# Side-chain substitutions in a minibinder against CwlJ

The starting design was a 64-residue minibinder, modelled with two helices lying against the cell wall hydrolase CwlJ of *Bacillus subtilis*. None of these binders was made or assayed; all structures and outcomes were computed.

Target sequence: MAVVRATSADVDLMARLLRAEAEGEGKQGMLLVGNVGINRLRANCSDFKGLRTIRQMIYQPHAFEAVTHGYFYQRARDSERALARRSINGERRWPAKFSLWYFRPQGDCPAQWYNQPFVARFKSHCFYQPTAETCENVYNTF

Starting binder sequence: SEEELEKLEEEFFEFKTELSDILFKKYFKLSKKDPKKAYKYLEAQNKMLMKIFEAFEKVLKEFR

On the binder's first helix, Glu10 formed salt bridges with target Lys27, Arg86 and Arg93, and Asp21 paired with target Lys97. Binder Phe13 rested against target Gln28 and Phe122, while binder Tyr27 and Phe28 met target Tyr139. On the second helix, Asn46 hydrogen-bonded to target Gln129 and the Phe118 backbone. Both helices touched target Trp94.

## Trial 1: p.Lys16Thr

Against the starting design, p.Lys16Thr was predicted to bind better. Binder Lys16 had lain against target Trp94, whereas threonine only grazed the ring, and binder Leu49 now reached it. A shorter side chain may have let the helices settle around the tryptophan. This variant became the running best.

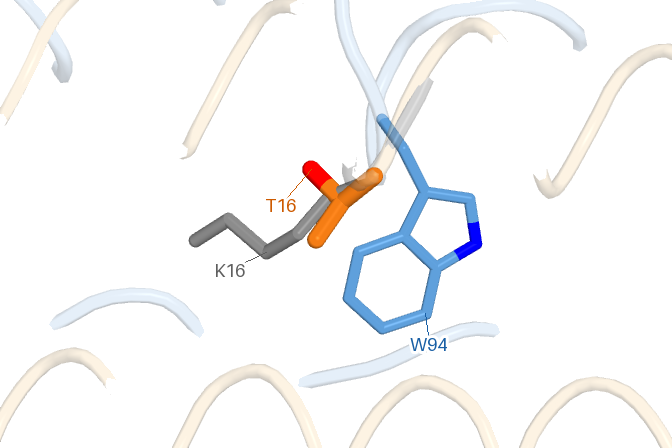
The p.Lys16Thr site, with the old side chain in gray, the new one in orange and target Trp94 in blue. These views use one predicted model apiece and draw its polar contacts as dashes; the text counts only contacts that most of the models share.

## Trial 2: p.Asn46Tyr

Compared with the running best, p.Asn46Tyr produced far looser predicted binding. Tyrosine kept the hydrogen bond to target Gln129 and reached Trp94, but lost the bond to the target's Phe118 backbone. Binder Tyr27 also lost its backbone bond to target Ala132. The ring was probably too bulky for this site, and asparagine was retained.

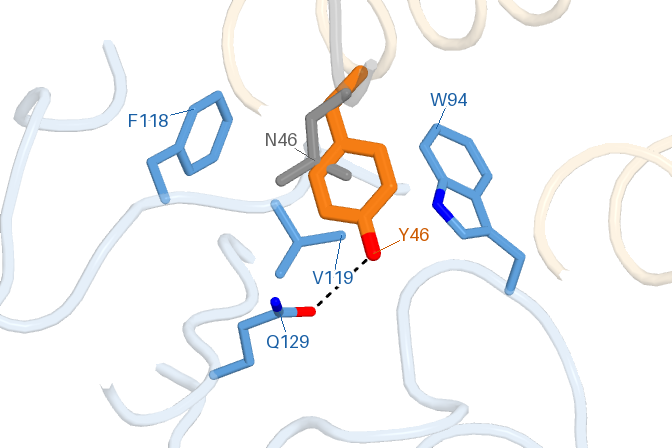
The p.Asn46Tyr substitution beside target Trp94, Phe118, Val119 and Gln129.

## Trial 3: p.Met50Arg

Applied to the running best, p.Met50Arg strongly favored binding in the model. Methionine had touched target Trp94 and Ala120. Arginine lay along target Phe118, Val119 and Ala120 and hydrogen-bonded to the backbone of the first two. Its guanidinium group can donate to backbone carbonyls, as methionine cannot, which plausibly explained the gain. The substitution was carried forward.

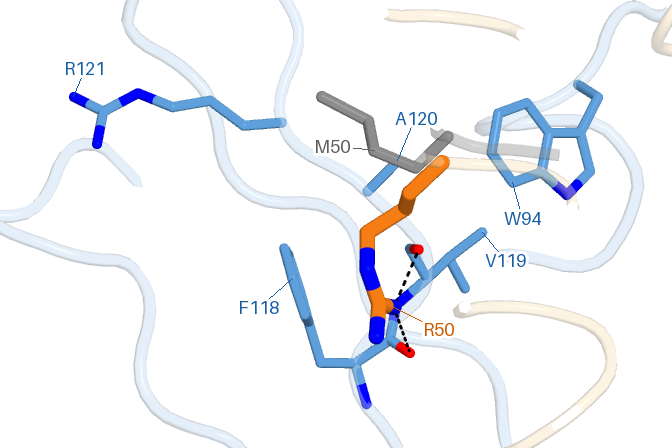
The p.Met50Arg substitution with target Trp94 and the stretch from Phe118 to Arg121.

## Trial 4: p.Glu9Thr/p.Thr17Glu/p.Ser20Tyr

The prediction was that p.Glu9Thr/p.Thr17Glu/p.Ser20Tyr weakened binding relative to the running best. Binder Thr9 added contact with target Phe122, binder Glu17 formed a salt bridge with target Lys97, and binder Tyr20 spread from target Trp94 to Lys97 and Phe98. However, binder Glu10 lost its polar links to target Gln28 and Arg86. Those losses may have outweighed the gains, but no single substitution could be blamed. All were discarded.

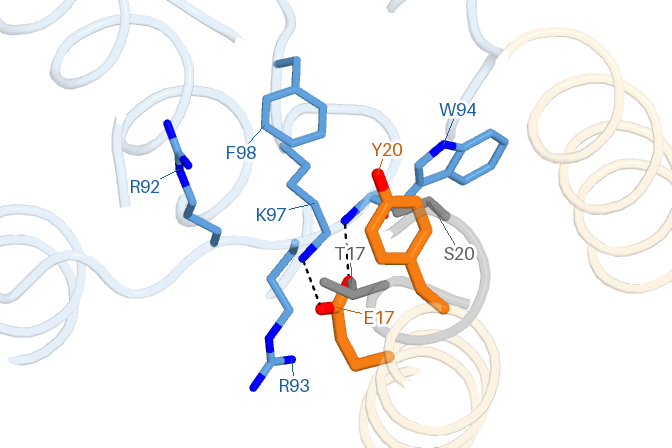
The p.Thr17Glu/p.Ser20Tyr substitutions near target Arg93, Trp94, Lys97 and Phe98.

## Trial 5: p.Phe12Arg

The binder was changed by p.Phe12Arg, and predicted binding improved over the running best. Phenylalanine had made no lasting contact, whereas arginine reached target Phe122. That contact may have helped, or a polar residue may simply have suited this peripheral position better than a hydrophobic ring. Arginine joined the running best.

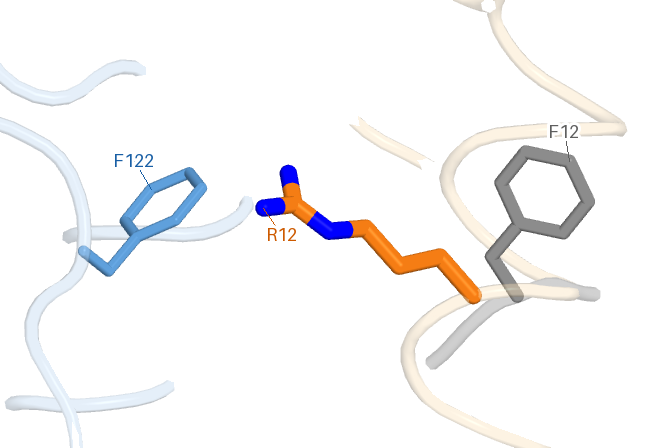
The p.Phe12Arg substitution next to target Phe122.

## Trial 6: p.Glu9Thr/p.Phe13Glu/p.Arg50Phe

Set against the running best, p.Glu9Thr/p.Phe13Glu/p.Arg50Phe was predicted to be far worse. Binder position 9 lost touch with target Gln28. Binder Glu13 hydrogen-bonded to that glutamine but gave up target Leu32 and Phe122, while binder Phe50 kept only target Trp94. The loss of both hydrophobic contact and backbone hydrogen bonds probably mattered, in unknown proportions. The set was dropped.

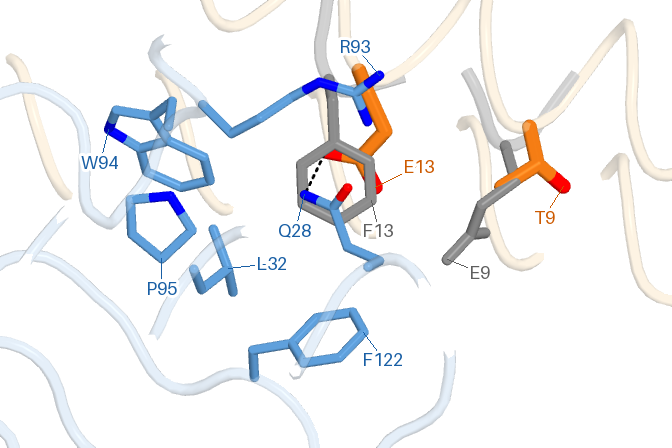
The p.Glu9Thr/p.Phe13Glu substitutions with target Gln28, Leu32, Arg93 and Phe122.

## Trial 7: p.Tyr39Asn

In the binder, p.Tyr39Asn produced predicted binding about equivalent to that of the running best. Tyrosine had hydrogen-bonded to target Gln112 and touched Pro117 and Thr131; asparagine kept only the last. The lost interactions apparently contributed little, and the running best stood.

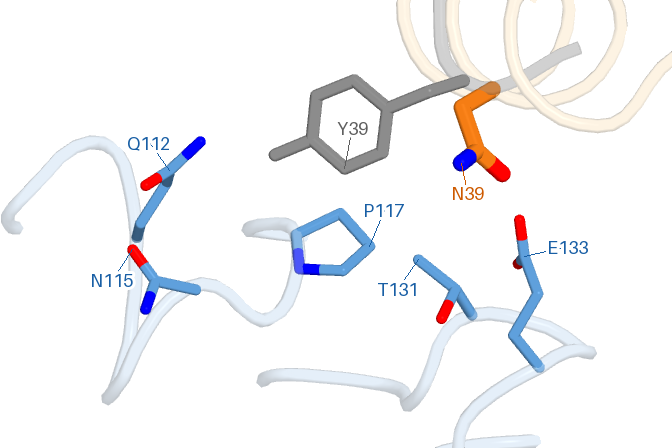
The p.Tyr39Asn substitution near target Gln112, Pro117 and Thr131.

## Trial 8: p.Phe53His

Applied to the running best, p.Phe53His was roughly neutral for computed binding. Histidine stayed against target Trp94 but lost phenylalanine's contacts with target Pro95 and Phe122. A smaller, more polar ring beside the tryptophan seemed sufficient, though it offered no advantage and was not adopted.

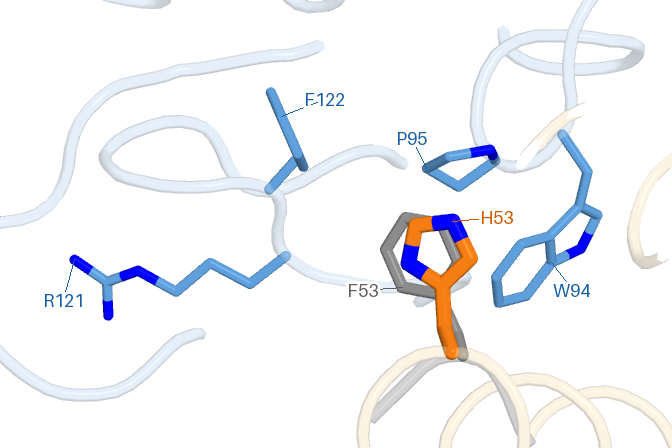
The p.Phe53His substitution beside target Trp94, Pro95 and Phe122.

## Trial 9: p.Phe24Asp

The model suggested that p.Phe24Asp left binding about level with the running best. Aspartate still touched target Phe98 but exchanged contact with target Tyr139 for a salt bridge to Lys97. The charge pair may have compensated for the lost aromatic surface. Phenylalanine stayed in place.

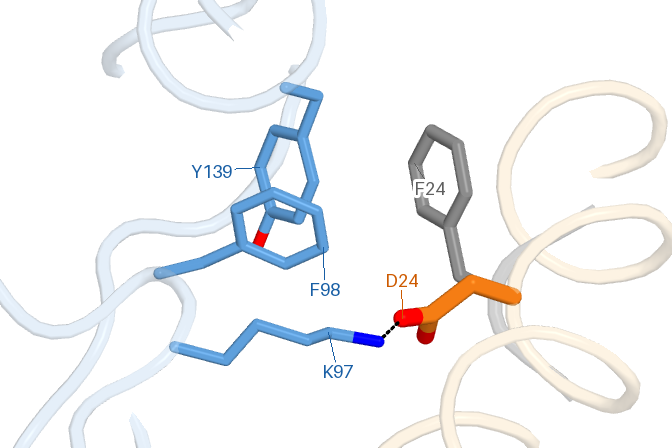
The p.Phe24Asp substitution among target Lys97, Phe98 and Tyr139.

## Trial 10: p.Glu9Ile/p.Thr17Gln/p.Arg50Trp

The running best was changed by p.Glu9Ile/p.Thr17Gln/p.Arg50Trp. What followed was a large impairment of predicted binding. Binder Ile9 lost contact with target Gln28, while binder Gln17 preserved the bond to the target's Trp94 backbone. Binder Trp50 covered much of arginine's site without its backbone hydrogen bonds, and the whole binder shifted on the target. Position 50 was a plausible cause, although it was not varied alone. Nothing was kept.

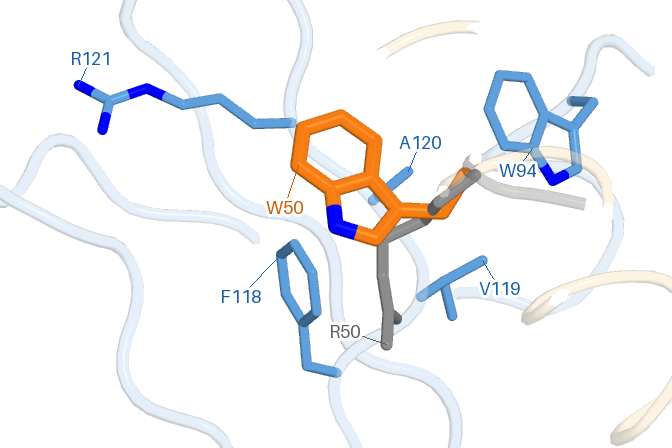
The p.Arg50Trp substitution with target Trp94 and residues Phe118 to Arg121.

## Trial 11: p.Thr16Leu

Relative to the running best, p.Thr16Leu was predicted to bind worse. Threonine by now sat against target Trp94, and leucine did too, but binder Glu9, Phe13 and Thr17 lost contact with target Gln28, Leu32 and Arg93, respectively. The larger side chain may have nudged the first helix away. Threonine was retained.

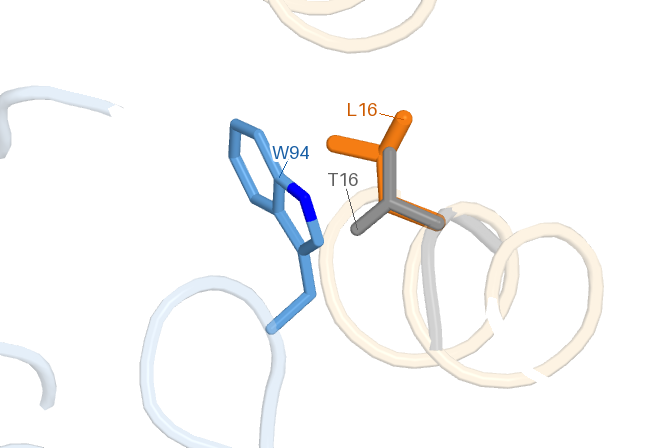
The p.Thr16Leu substitution beside target Trp94.

## Trial 12: p.Ser31Trp

When compared with the running best, p.Ser31Trp gave much the same modelled binding. Serine had only brushed target Ala132, whereas tryptophan lay across Ala132, Glu133 and Glu136. Binder Pro35 and Leu42 meanwhile parted from target Glu133 and Gln129, so the gains and losses may have cancelled. The substitution was set aside.

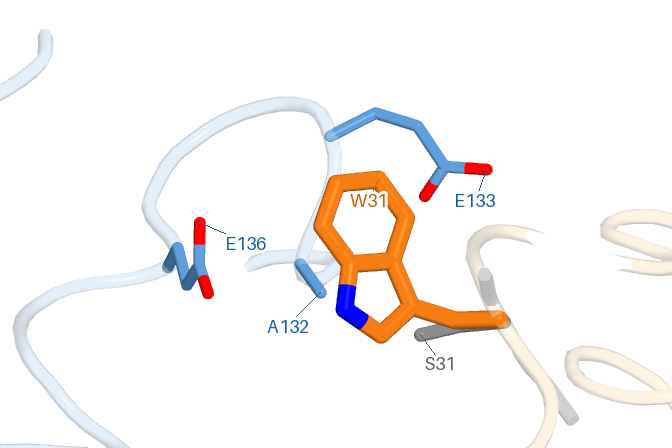
The p.Ser31Trp substitution near target Ala132, Glu133 and Glu136.

## Trial 13: p.Phe28Val/p.Tyr39Asn/p.Phe53His

Introduced into the running best, p.Phe28Val/p.Tyr39Asn/p.Phe53His was approximately neutral for predicted binding. Binder Val28 kept target Tyr139 but no longer reached Ala132, Glu136 or Asn140. Binder Asn39 scarcely met the target, and binder His53 held only target Trp94. The contacts did not explain why so much trimming cost so little. The running best was unchanged.

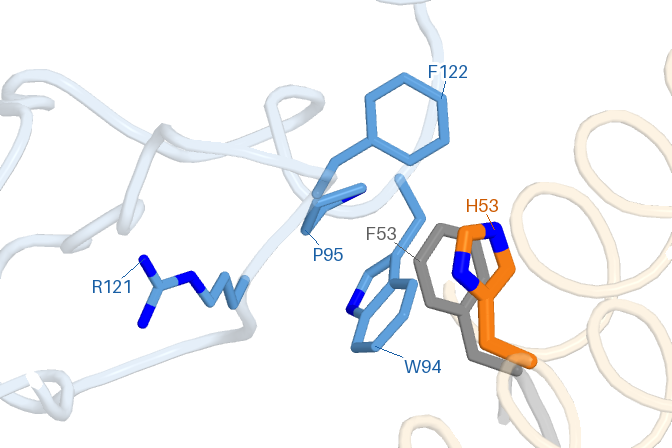
The p.Phe53His substitution with target Trp94, Pro95, Arg121 and Phe122.

## Trial 14: p.Asp21Trp

The prediction for p.Asp21Trp was binding similar to that of the running best. Tryptophan gave up aspartate's salt bridge with target Lys97, but stayed against the lysine and added target Phe98 and Phe142. Nonpolar contact apparently made up for the charge pair without surpassing it, and aspartate remained.

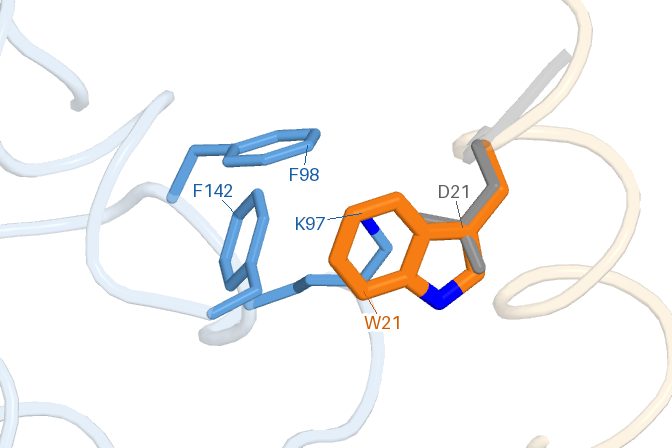
The p.Asp21Trp substitution among target Lys97, Phe98 and Phe142.

## Trial 15: p.Thr16Phe

The binder was changed by p.Thr16Phe, and predicted binding fell below the running best. The ring touched target Trp94, as threonine had, but binder Ser20 lost that contact, and binder Phe13 and Phe53 parted from target Leu32 and Pro95. Lysine, leucine and phenylalanine had all fared worse than threonine, suggesting limited room here. The substitution was rejected.

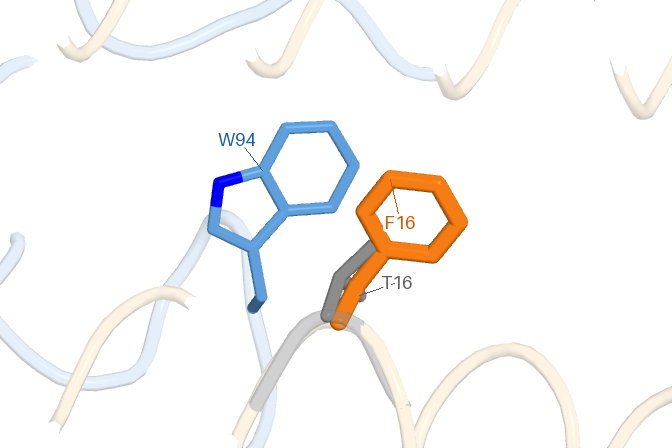
The p.Thr16Phe substitution next to target Trp94.

## Trial 16: p.Asn46Tyr

Against a running best that now carried Arg12 and Arg50, p.Asn46Tyr was again predicted to be far worse. Tyrosine kept asparagine's links to target Val119 and Gln129 and added Trp94. Binder Thr16 lost that tryptophan, and binder Tyr27 again lost its bond to target Ala132. The repetition supported the inference that bulk here disturbed distant parts of the interface. Asparagine stayed.

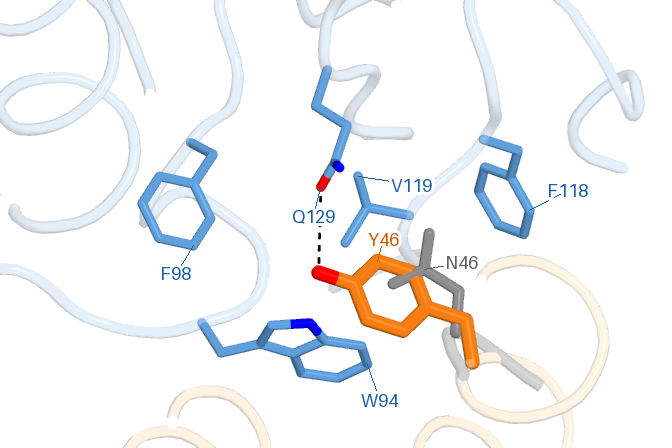
The p.Asn46Tyr substitution with target Trp94, Phe98, Phe118, Val119 and Gln129.

## Trial 17: p.Arg12Gln/p.Phe24Ile/p.Tyr39Asn

Compared with the running best, p.Arg12Gln/p.Phe24Ile/p.Tyr39Asn produced slightly tighter predicted binding. Binder Gln12 lost arginine's contact with target Phe122, binder Ile24 preserved those with target Phe98 and Tyr139, and binder Asn39 kept only target Thr131. These contacts did not account for the small gain, and no substitution could be credited alone, though reaching the target from position 12 appeared dispensable. All three were carried forward.

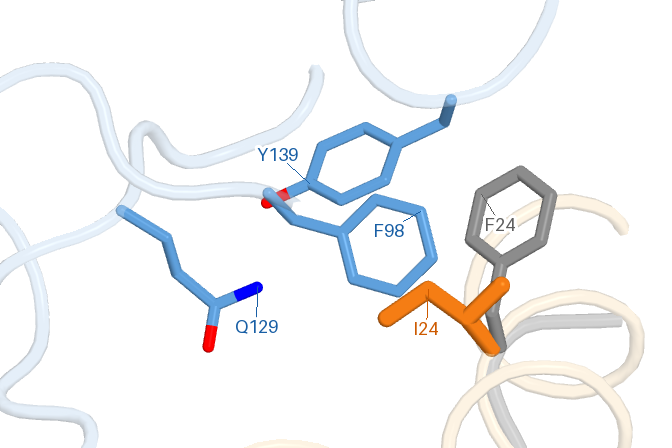
The p.Phe24Ile substitution near target Phe98, Gln129 and Tyr139.

## Trial 18: p.Thr17Ser

Applied to the running best, p.Thr17Ser was essentially neutral for modelled binding. Serine lost threonine's contact with target Arg93 but preserved the hydrogen bond to the target's Trp94 backbone. Both residues carry a hydroxyl, and threonine's extra methyl group seemed to add little. The substitution was not adopted.

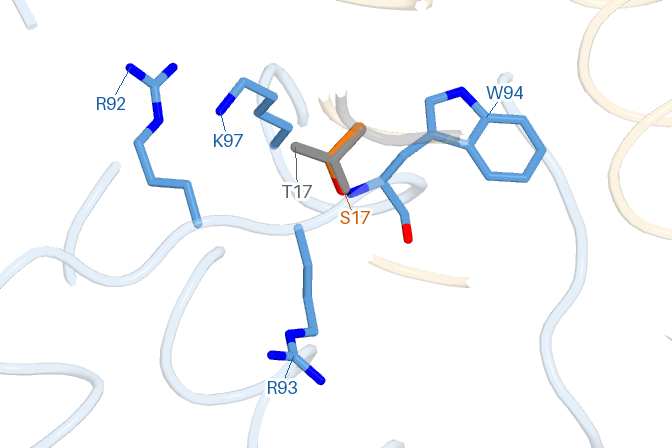
The p.Thr17Ser substitution with target Arg92, Arg93, Trp94 and Lys97.

## Trial 19: p.Asn39Leu

The model indicated that p.Asn39Leu left the running best's binding about unchanged. Leucine touched target Pro117 instead of Thr131, while binder Leu42 lost contact with that proline. With tyrosine, asparagine and leucine behaving similarly, binder position 39 appeared permissive. Asparagine was kept.

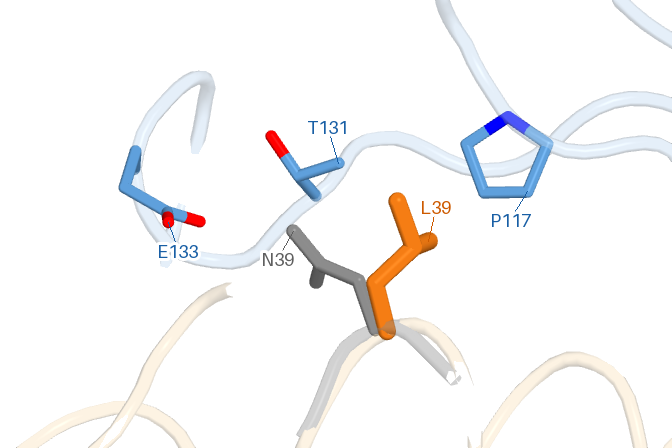
The p.Asn39Leu substitution near target Pro117, Thr131 and Glu133.

## The final design and what CwlJ wants from a binder

The best design overall came from trial 17 and differed from the start by p.Phe12Gln/p.Lys16Thr/p.Phe24Ile/p.Tyr39Asn/p.Met50Arg. It was predicted to bind far better than the starting design, and its interface was modelled with confidence.

Final binder sequence: SEEELEKLEEEQFEFTTELSDILIKKYFKLSKKDPKKANKYLEAQNKMLRKIFEAFEKVLKEFR

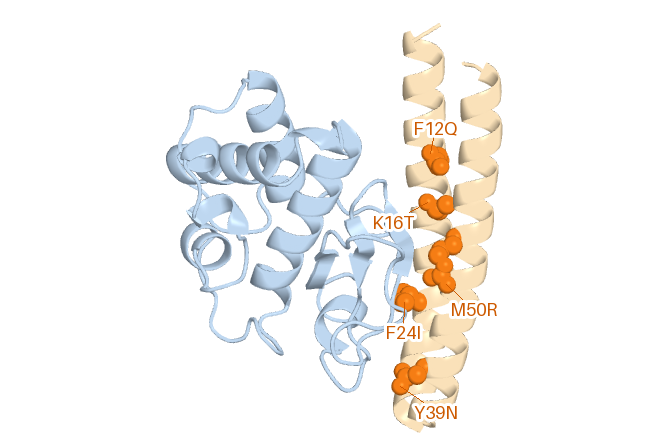
The final complex, with the target in pale blue, the binder in pale orange and the side chains that differ from the start as orange spheres.

The predictions favored a binder that surrounded target Trp94 without crowding it and offered hydrogen bonds to the target backbone at Phe118 and Val119. The clearest preferences in the binder were arginine at position 50, compact asparagine at 46 and small threonine at 16, with a polar residue preferred to phenylalanine at 12.

Other binder residues supported this core. Glu10 paired with target Lys27 and Arg93, Phe13 covered target Leu32 and Phe122, and Tyr27 bonded to the target's Ala132 backbone, although none of these three was varied alone. Either threonine or serine at binder position 17 supplied the bond to the target's Trp94 backbone. Binder positions 21, 24, 28, 31, 39 and 53 tolerated the alternatives tried.

The predictions disfavored larger side chains at binder position 16, tyrosine at 46, and the combinations that put an aromatic ring at 50. Adding bulk around target Trp94 repeatedly came with lost contacts elsewhere, so the predictions favored side chains that fitted their own site while leaving the rest of both helices seated.